# Side-chain swaps in an antibody against a Methanothrix TPR domain protein

The target was a TPR domain protein from Methanothrix sp., a putative component of a TonB system; the sequence used may represent a single domain.

Target sequence: MKKYKESHACLDEALRINPRHVSCWTIKGWAFNCQNKHKDALVYLDRAIELDPHYVDAWYQKHLALNDLNRKAEADVALAKARELGFKG

The binder was an antibody Fv, with its heavy and light chains each numbered sequentially.

Starting design: VH: QVQLQQSGGGLVQPGGSMKIFCAASGFNFGISFMDWVRQSPEKGLEWVAEILSKLLDYETYYAESVKGRFTITRDDSKSRMSLQMNSLRAEDTGIYYCSGEHNGESYWGQGTTVTVSS VL: DIQLTQTPLSLPVSLGDQASISCRSSQSLVDFDGNSFLHWYLQKPGQSPKLLIYKVSYRASGVPDRFSGSGSGTDFTLKISSVEAEDLGVYFCSQTNNRITFGGGTKLEIK

Co-folded model of the target and the binder:
């Protein structure tokens, strides 16, 4: 719990310095997924994708979040996109 | 389809005030950063202001030439952005565009002419 | 602030010619992820700028494949393999690595 709060604070500061930092948005999404906060994760991952729709990790993390939210059709679309962009899984 | 529809603008005297608007559709406005960019023959395209999404507390940024005089705001429930322009000067004359990002691409409104002349 | 310098300011061409436009930035456009957010726009008379190329080399939706972008670091190029009449207008580069700045423009016109 404390570990994630400190990570989010660092990522938020990085985003205030560079709001177009795609990996920071994706890492926040990943961190929310690890916390089982999948709805929060999607909001950050959607922003990462809006900045760079070719960012493989954002699509994969979106797939994981959607799958855990039982939104299977959307999860399949996100995984297909990640694989199209080079995800090996 | 993404659309940015602008309104407002017109003629105003130096020292006056004006508010211009941008209405968005066809993308997730609430997570998008929104910008105003102006164009004049003298300076070309010049970034004016940016407002970030709710995720970054709606932080705002301004070009030095407009700081303290212009205020950018947004209303996510209406998918609308506004620029309040106070203490207008002749050098603020130009075509004002709103812009936003969707799916890696930027989209621009049609432009709103602001003329500051005595 | 990152300054963008375009050359040439005016580029007279005949239809069917290849055209090449340069954009140079005052500092390297490489973020932590290795991305360069360098974009190209076309503005036709009486219209707003319209995106052609984003992130150096990705064509925006609906943009013909005669348009291509390349470059890295501080030096970037837009190429048009065979100029058509609809390509005439003013081309701008823009960067979004740090805030937003624009080049001064290059007018593509018939000689």
């Amino acid at each position: 719990m404390k570990k994630y709060k400190e990570s989010h604070a660092c990522l938020d500061e990085a985003l205030r310095i560079n709001p177009r930092h795609v990996s920071c948005w994706t890492i926040k999404g990943w961190a929310f997924n690890c916390q089982n906060k999948h709805k929060d994760a999607l909001v950050y991952l959607d922003r990462a994708i809006e900045l760079d729709p070719h960012y493989v990790d954002a699509w994969y993390q979106k797939h994981l979040a959607l799958n855990d939210l039982n939104r299977k059709a959307e999860a399949d679309v996100a995984l297909a996109k990640a694989r199209e962009l080079g995800f090996k899984g | 389809q993404v659309q940015l529809q602008q309104s407002g603008g017109g003629l105003v005297q130096p020292g006056g005030s004006m508010k211009i608007f941008c209405a968005a559709s066809g993308f997730n406005f609430g997570i998008s950063f929104m910008d105003w960019v102006r164009q004049s023959p003298e300076k070309g395209l010049e970034w004016v202001a940016e407002i970030l999404s709710k995720l970054l507390d709606y932080e705002t940024y301004y070009a030095e030439s407009v700081k303290g005089r212009f205020t950018i705001t947004r209303d996510d429930s209406k998918s609308r952005m506004s620029l309040q322009m106070n203490s207008l000067r002749a050098e603020d004359t130009g075509i004002y565009y709103c812009s936003g990002e969707h799916n890696g691409e930027s989209y621009w409104g049609q432009g709103t002419t602001v003329t500051v002349s005595s | 602030d990152i300054q963008l310098t375009q050359t040439p300011l005016s580029l007279p061409v005949s239809l069917g010619d290849q055209a090449s436009i340069s954009c140079r930035s005052s500092q390297s456009l490489v973020d932590f992820d290795g991305n360069s957010f360098l974009h190209w726009y076309l503005q036709k008379p009486g219209q707003s700028p319209k995106l052609l190329i984003y992130k150096v080399s990705y064509r925006a939706s609906g943009v013909p494949d005669r348009f291509s972008g390349s470059g890295s670091g501080t030096d970037f190029t837009l190429k048009i393999s065979s100029v058509e009449a609809e390509d005439l207008g003013v081309y701008f580069c823009s960067q979004t690595n740090n805030r937003i700045t624009f080049g001064g423009g290059t007018k593509l016109e018939i000689k």

The site comprised two stretches of helix and loop, roughly target L15 to W25 and V43 to H54. It offered nonpolar surface at P19 and W25, with charged groups at R16, R20, R47, E50 and D52.

All structures and outcomes described here were predictions, with no binding measurements behind them. In each trial, a script made one or more swaps in the best design so far, called the incumbent, and the variant was ranked against it.

## Trial 1: heavy N103I

Heavy N103, in CDR-H3, made a backbone hydrogen bond with target E50 and rested against P53. With isoleucine there, the design ranked lower and was dropped. It could not be placed reliably on the target; possibly branching so near the backbone strained the loop.

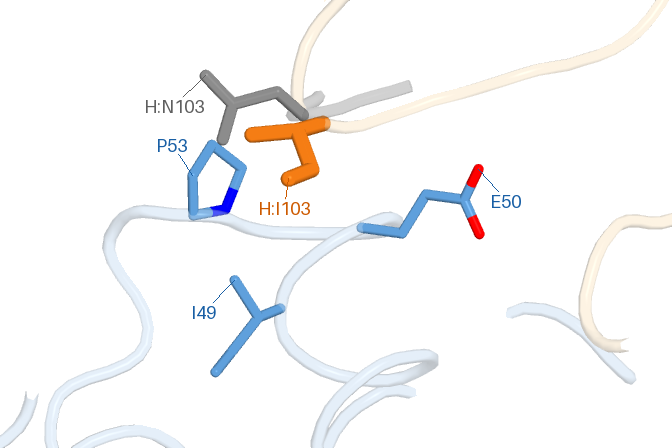
Heavy N103I beside target I49, E50 and P53, with the old side chain gray, the new one orange and target residues blue. Here and below, any dashes link polar atoms that lie close in one sampled model; the text follows the consensus of the predictions, so the two can differ.

## Trial 2: heavy H102R and N103R, light F37D and N98R

Heavy H102 and N103 both hydrogen-bonded to target E50. Light F37 grazed target R20, V22 and L51, while light N98 had no lasting partner. Predicted binding was far weaker, and the incumbent stayed. No dependable complex emerged. Adjacent arginines may have crowded CDR-H3, but no single swap could be blamed.

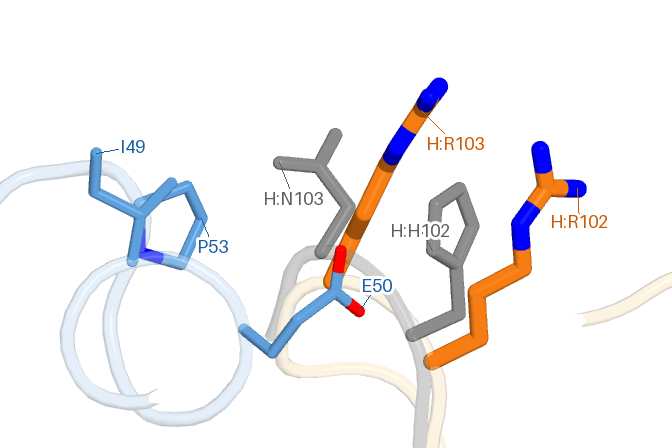
Heavy H102R and N103R near target I49, E50 and P53.

## Trial 3: light T96Y

Light T96, in CDR-L3, lay against target R20. Tyrosine was predicted to be harmless, ranking about the same, and was not adopted. It too lay against target R20, and heavy I31 gained a backbone hydrogen bond with target R47. The position apparently had room for a ring without profiting from it.

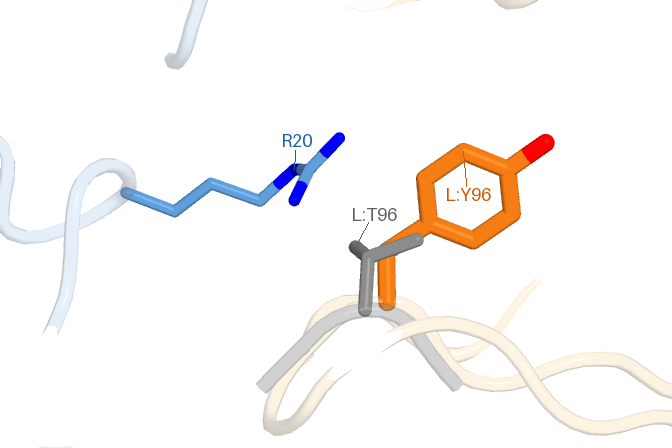
Light T96Y beside target R20.

## Trial 4: heavy E50W and L55M, light Y54F and Y58T

Heavy E50 formed a salt bridge with target R20, and heavy L55 touched target W25, V43 and Y44. Both light tyrosines leaned on target H54. The variant ranked far worse and was discarded. Its placement was uncertain, though exchanging a charge partner for bulky tryptophan was one plausible cost.

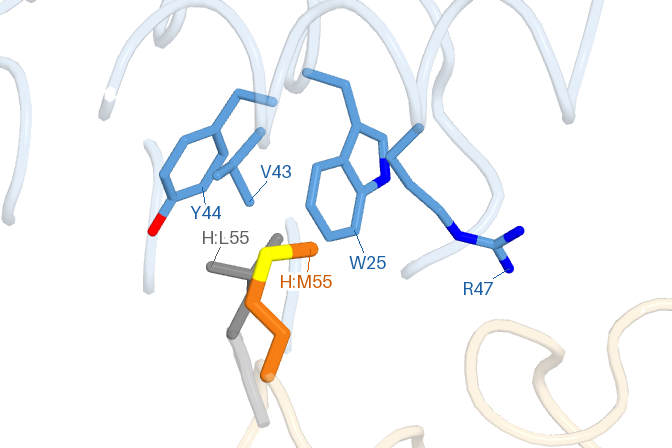
Heavy L55M among target W25, V43, Y44 and R47.

## Trial 5: heavy L55Q

Heavy L55, the CDR-H2 residue against target W25, V43 and Y44, was next changed alone to glutamine. Predicted binding was stronger, and the variant became the incumbent. Glutamine touched the same residues, so the contacts did not explain the gain. An amide may have suited a partly exposed position, lying against aromatic rings while remaining hydrated.

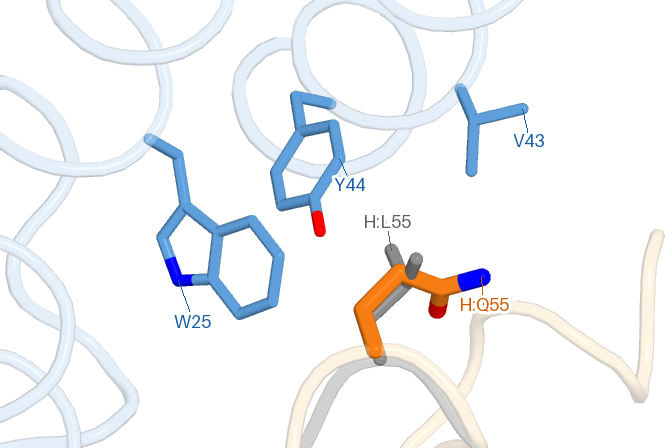
Heavy L55Q beside target W25, V43 and Y44.

## Trial 6: light R99L

Light R99, in CDR-L3, only brushed target R16 and P19. The predicted effect of leucine was negative, so arginine remained. The variant had no well-defined binding arrangement, and the faint original contacts offered little explanation.

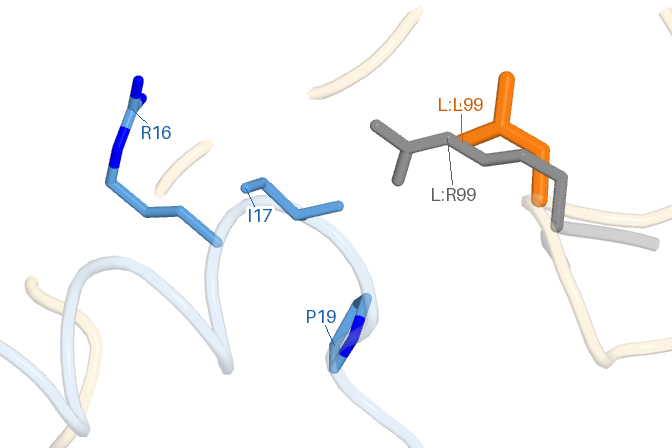
Light R99L near target R16, I17 and P19.

## Trial 7: light R99V

The same light arginine, at the fringe of target R16 and P19, was swapped for the smaller valine. This ranked lower and was set aside. Valine made no persistent contact with the target. Together with leucine, it suggested that this position preferred a long polar or charged side chain to a hydrophobic one.

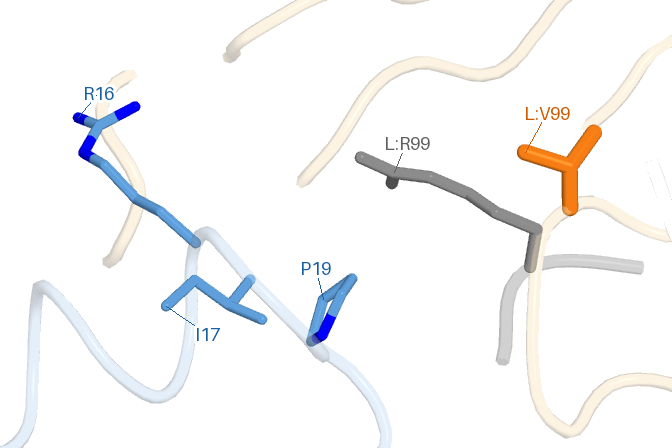
Light R99V near target R16, I17 and P19.

## Trial 8: heavy F33L, light Y58I, N97K and R99D

Heavy F33 nestled among target P19, R20, W25 and R47. Light Y58 touched target H54, light N97 made a backbone hydrogen bond with target N18, and light R99 skimmed target R16 and P19. The set was predicted to be very harmful and was rejected. No trustworthy interface was obtained; lost aromatic surface or altered CDR-L3 charges could have contributed.

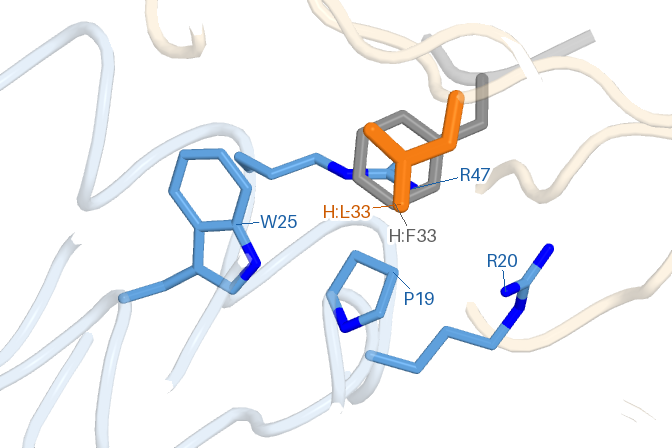
Heavy F33L among target P19, R20, W25 and R47.

## Trial 9: heavy F33W, L52M and N103G, light Y58N

Heavy F33 and L52 shared contact with target P19, heavy N103 met target E50 and P53, and light Y58 met target H54. The design ranked far lower, leaving the incumbent in place. Its docking was unresolved. A larger ring might have crowded the interface, or glycine loosened CDR-H3, but these effects could not be separated.

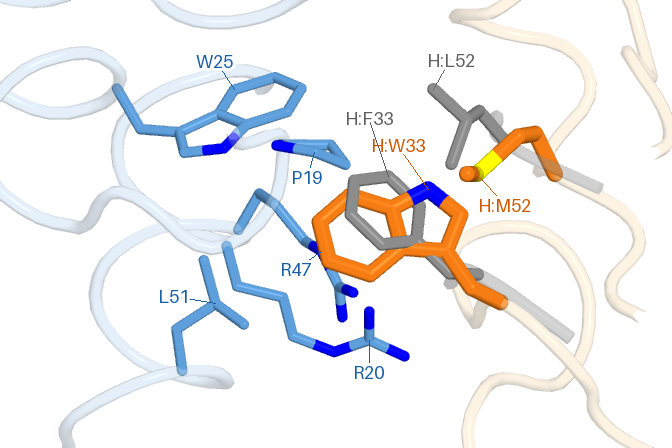
Heavy F33W and L52M near target P19, R20, W25, R47 and L51.

## Trial 10: heavy S53L

Heavy S53, in CDR-H2, made only glancing contact with target W25. Leucine gave weaker predicted binding and was not kept.

The new side chain did lie against target W25 and R47. Elsewhere, heavy E59 reached target R16, light D31 hydrogen-bonded to target H21, and heavy I31 shifted from target D46 to E50. However, heavy E101 lost its salt bridge with target R47, and heavy N103 left target P53. The added bulk probably disturbed interactions worth more than those it created.

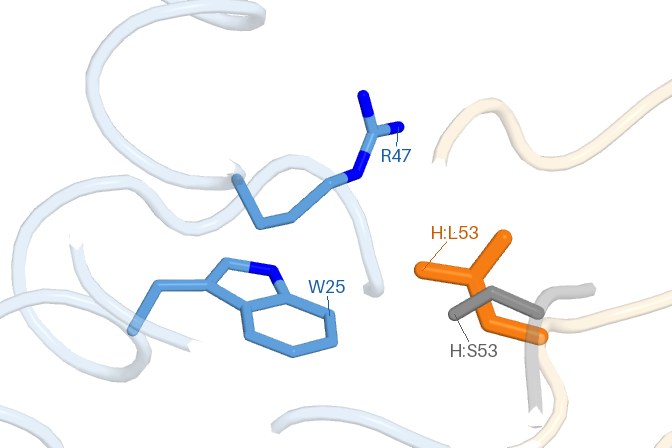
Heavy S53L beside target W25 and R47.

## Trial 11: heavy N103L

In the incumbent, heavy N103 held target E50 through backbone hydrogen bonds and touched P53. The swap to leucine ranked higher and was carried forward with heavy L55Q.

The backbone bonds survived, showing that they did not require asparagine, while contact with target P53 lapsed. No new contact accounted for the gain. Leucine branches farther from the backbone than isoleucine and may have fitted the loop better, although isoleucine had been tried before heavy L55Q was present.

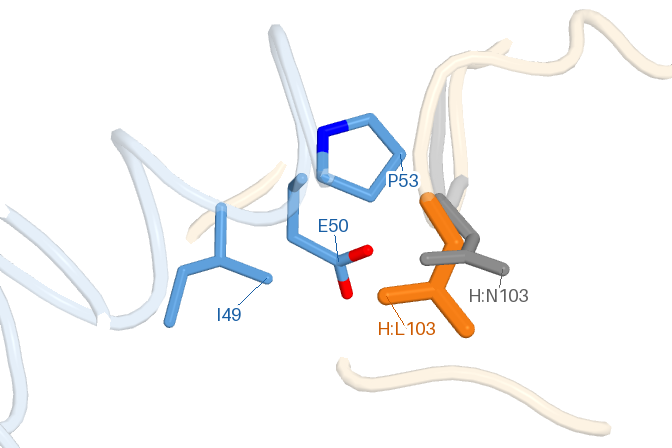
Heavy N103L beside target I49, E50 and P53.

## Trial 12: heavy L56F and E101Q, light F32Y and N97M

Heavy L56 covered target L15, P19 and W25, and heavy E101 formed salt bridges with target R20 and R47. Light F32 touched target H21, and light N97 made a backbone hydrogen bond with target N18. The predicted effect was strongly negative, and the incumbent stood. No reliable complex was found. Neutralizing the glutamate was a likely cost, though the other swaps might also have mattered.

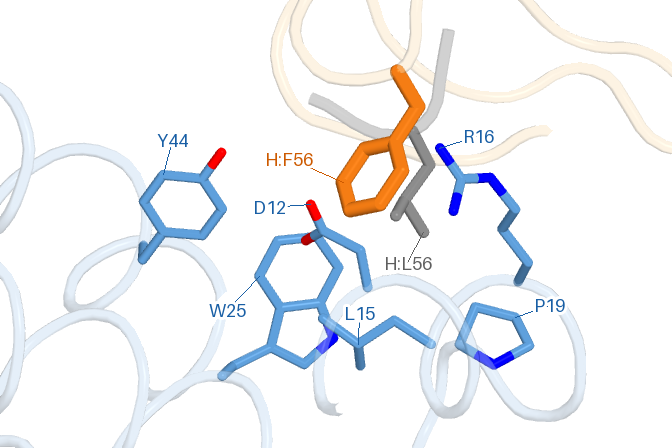
Heavy L56F near target D12, L15, R16, P19, W25 and Y44.

## Trial 13: heavy F33N, L52R and G104A, light N98H

Heavy F33 contacted target P19, R20, W25 and R47, and heavy L52 touched target P19. Heavy G104 bonded backbone to backbone with target E50, while light N98 had no regular contact. The combination ranked better, and all four swaps entered the incumbent.

Heavy R52 kept the contact with target P19 and hydrogen-bonded to the backbone of target R16. Heavy A104 retained its backbone bond and reached target P53. Heavy N33 merely grazed target P19 and R47, and light H98 stayed unengaged.

Elsewhere, heavy I31 met target R47, heavy L103 met target I49, and light D33 hydrogen-bonded to target H21. Heavy D35 and E50 lost their salt bridges with target R20, and light Y54 left target H54. The new bonds and packing apparently outweighed these losses, but the gain belonged to the set.

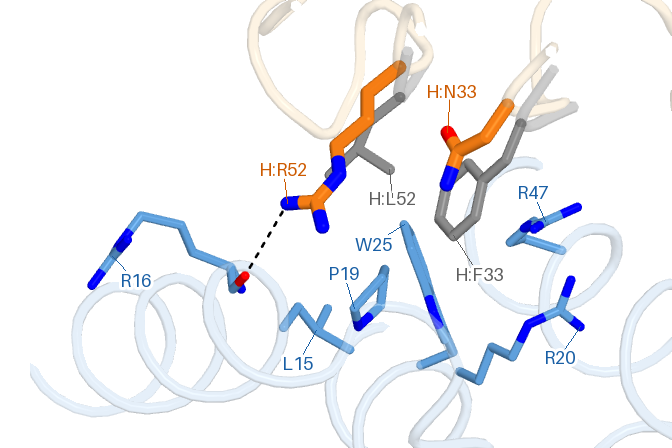
Heavy F33N and L52R near target L15, R16, P19, R20, W25 and R47.

## Trial 14: heavy R52K

Heavy R52 bonded to the backbone of target R16 and lay against P19. With lysine, predicted binding was far weaker, so arginine was retained. Lysine lost the hydrogen bond and scarcely reached target P19. Positive charge alone thus seemed insufficient; this design probably relied on arginine's reach and flat, hydrogen-donating guanidinium group.

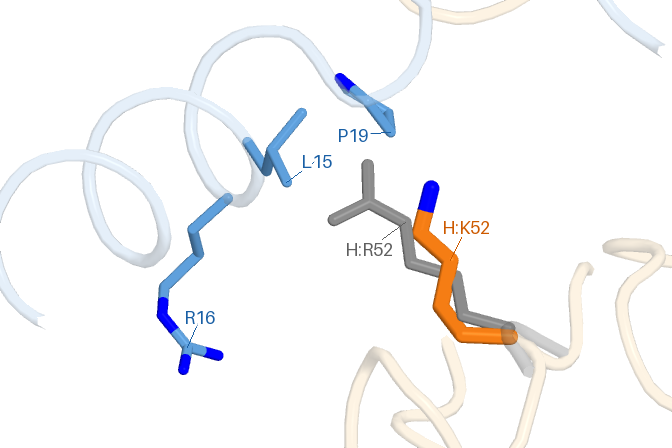
Heavy R52K beside target L15, R16 and P19.

## Trial 15: heavy I31E and H102Y, light F37D and K55N

Heavy I31 touched target D46 and R47, and heavy H102 hydrogen-bonded to target E50. Light F37 lay against target R20, and light K55 formed a salt bridge with target D52. The variant ranked far worse and was dropped. Its position on the target was doubtful. Adding acids and removing a lysine may have clashed with the target's acidic stretch, although no swap was isolated.

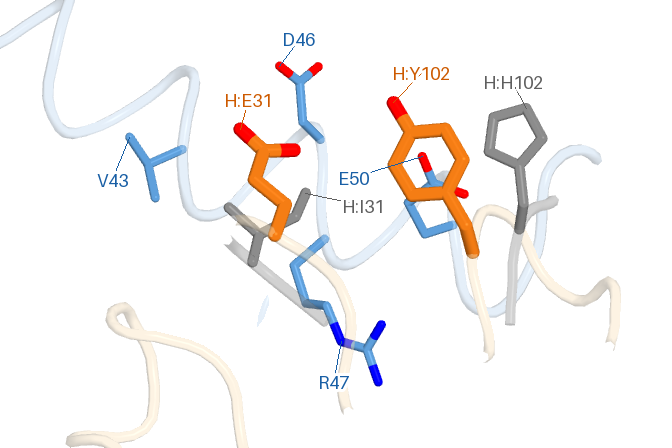
Heavy I31E and H102Y, laid onto the earlier design's pose, near target V43, D46, R47 and E50.

## The resulting design

The best design came from trial 13 and ranked far higher than the start, with a confidently predicted interface. It carried heavy F33N, L52R, L55Q, N103L and G104A, plus light N98H.

Final design: VH: QVQLQQSGGGLVQPGGSMKIFCAASGFNFGISNMDWVRQSPEKGLEWVAEIRSKQLDYETYYAESVKGRFTITRDDSKSRMSLQMNSLRAEDTGIYYCSGEHLAESYWGQGTTVTVSS VL: DIQLTQTPLSLPVSLGDQASISCRSSQSLVDFDGNSFLHWYLQKPGQSPKLLIYKVSYRASGVPDRFSGSGSGTDFTLKISSVEAEDLGVYFCSQTNHRITFGGGTKLEIK

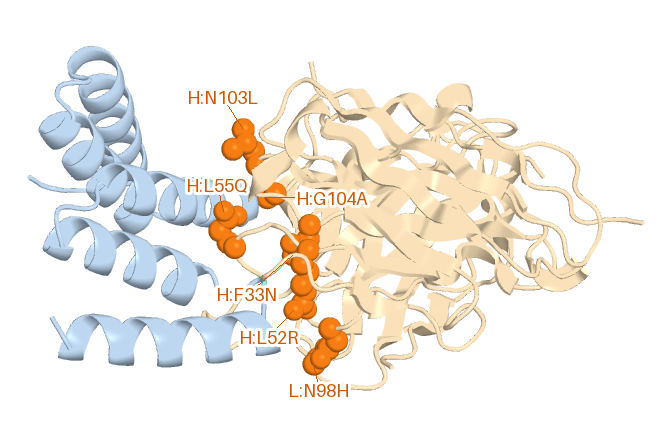
The whole final complex, with the target pale blue, the binder pale orange and side chains differing from the start as orange spheres.

## What the target wanted from a binder

In CDR-H2, the predictions favored arginine at heavy 52, reaching target P19 and the R16 backbone, and glutamine at heavy 55 against target W25, V43 and Y44. Heavy L56 supplied nonpolar contact alongside them. In CDR-H3, they favored a backbone able to hydrogen-bond with target E50, with leucine at heavy 103 and a small residue at heavy 104 near target P53.

Other contacts were retained but never tested singly. Heavy E101 paired with target R20, light K55 with target D52, and heavy H102 with target E50. Light D33 hydrogen-bonded around target S23, while aromatic light F32, F37 and Y58 met target H21, R20 and H54, respectively.

The predictions disfavored lysine at heavy 52, leucine at heavy 53, isoleucine at heavy 103, and leucine or valine at light 99. Combined swaps that replaced a salt-bridging residue also ranked poorly. Overall, they favored precise side-chain shape and preserved backbone hydrogen bonds over simply adding bulk.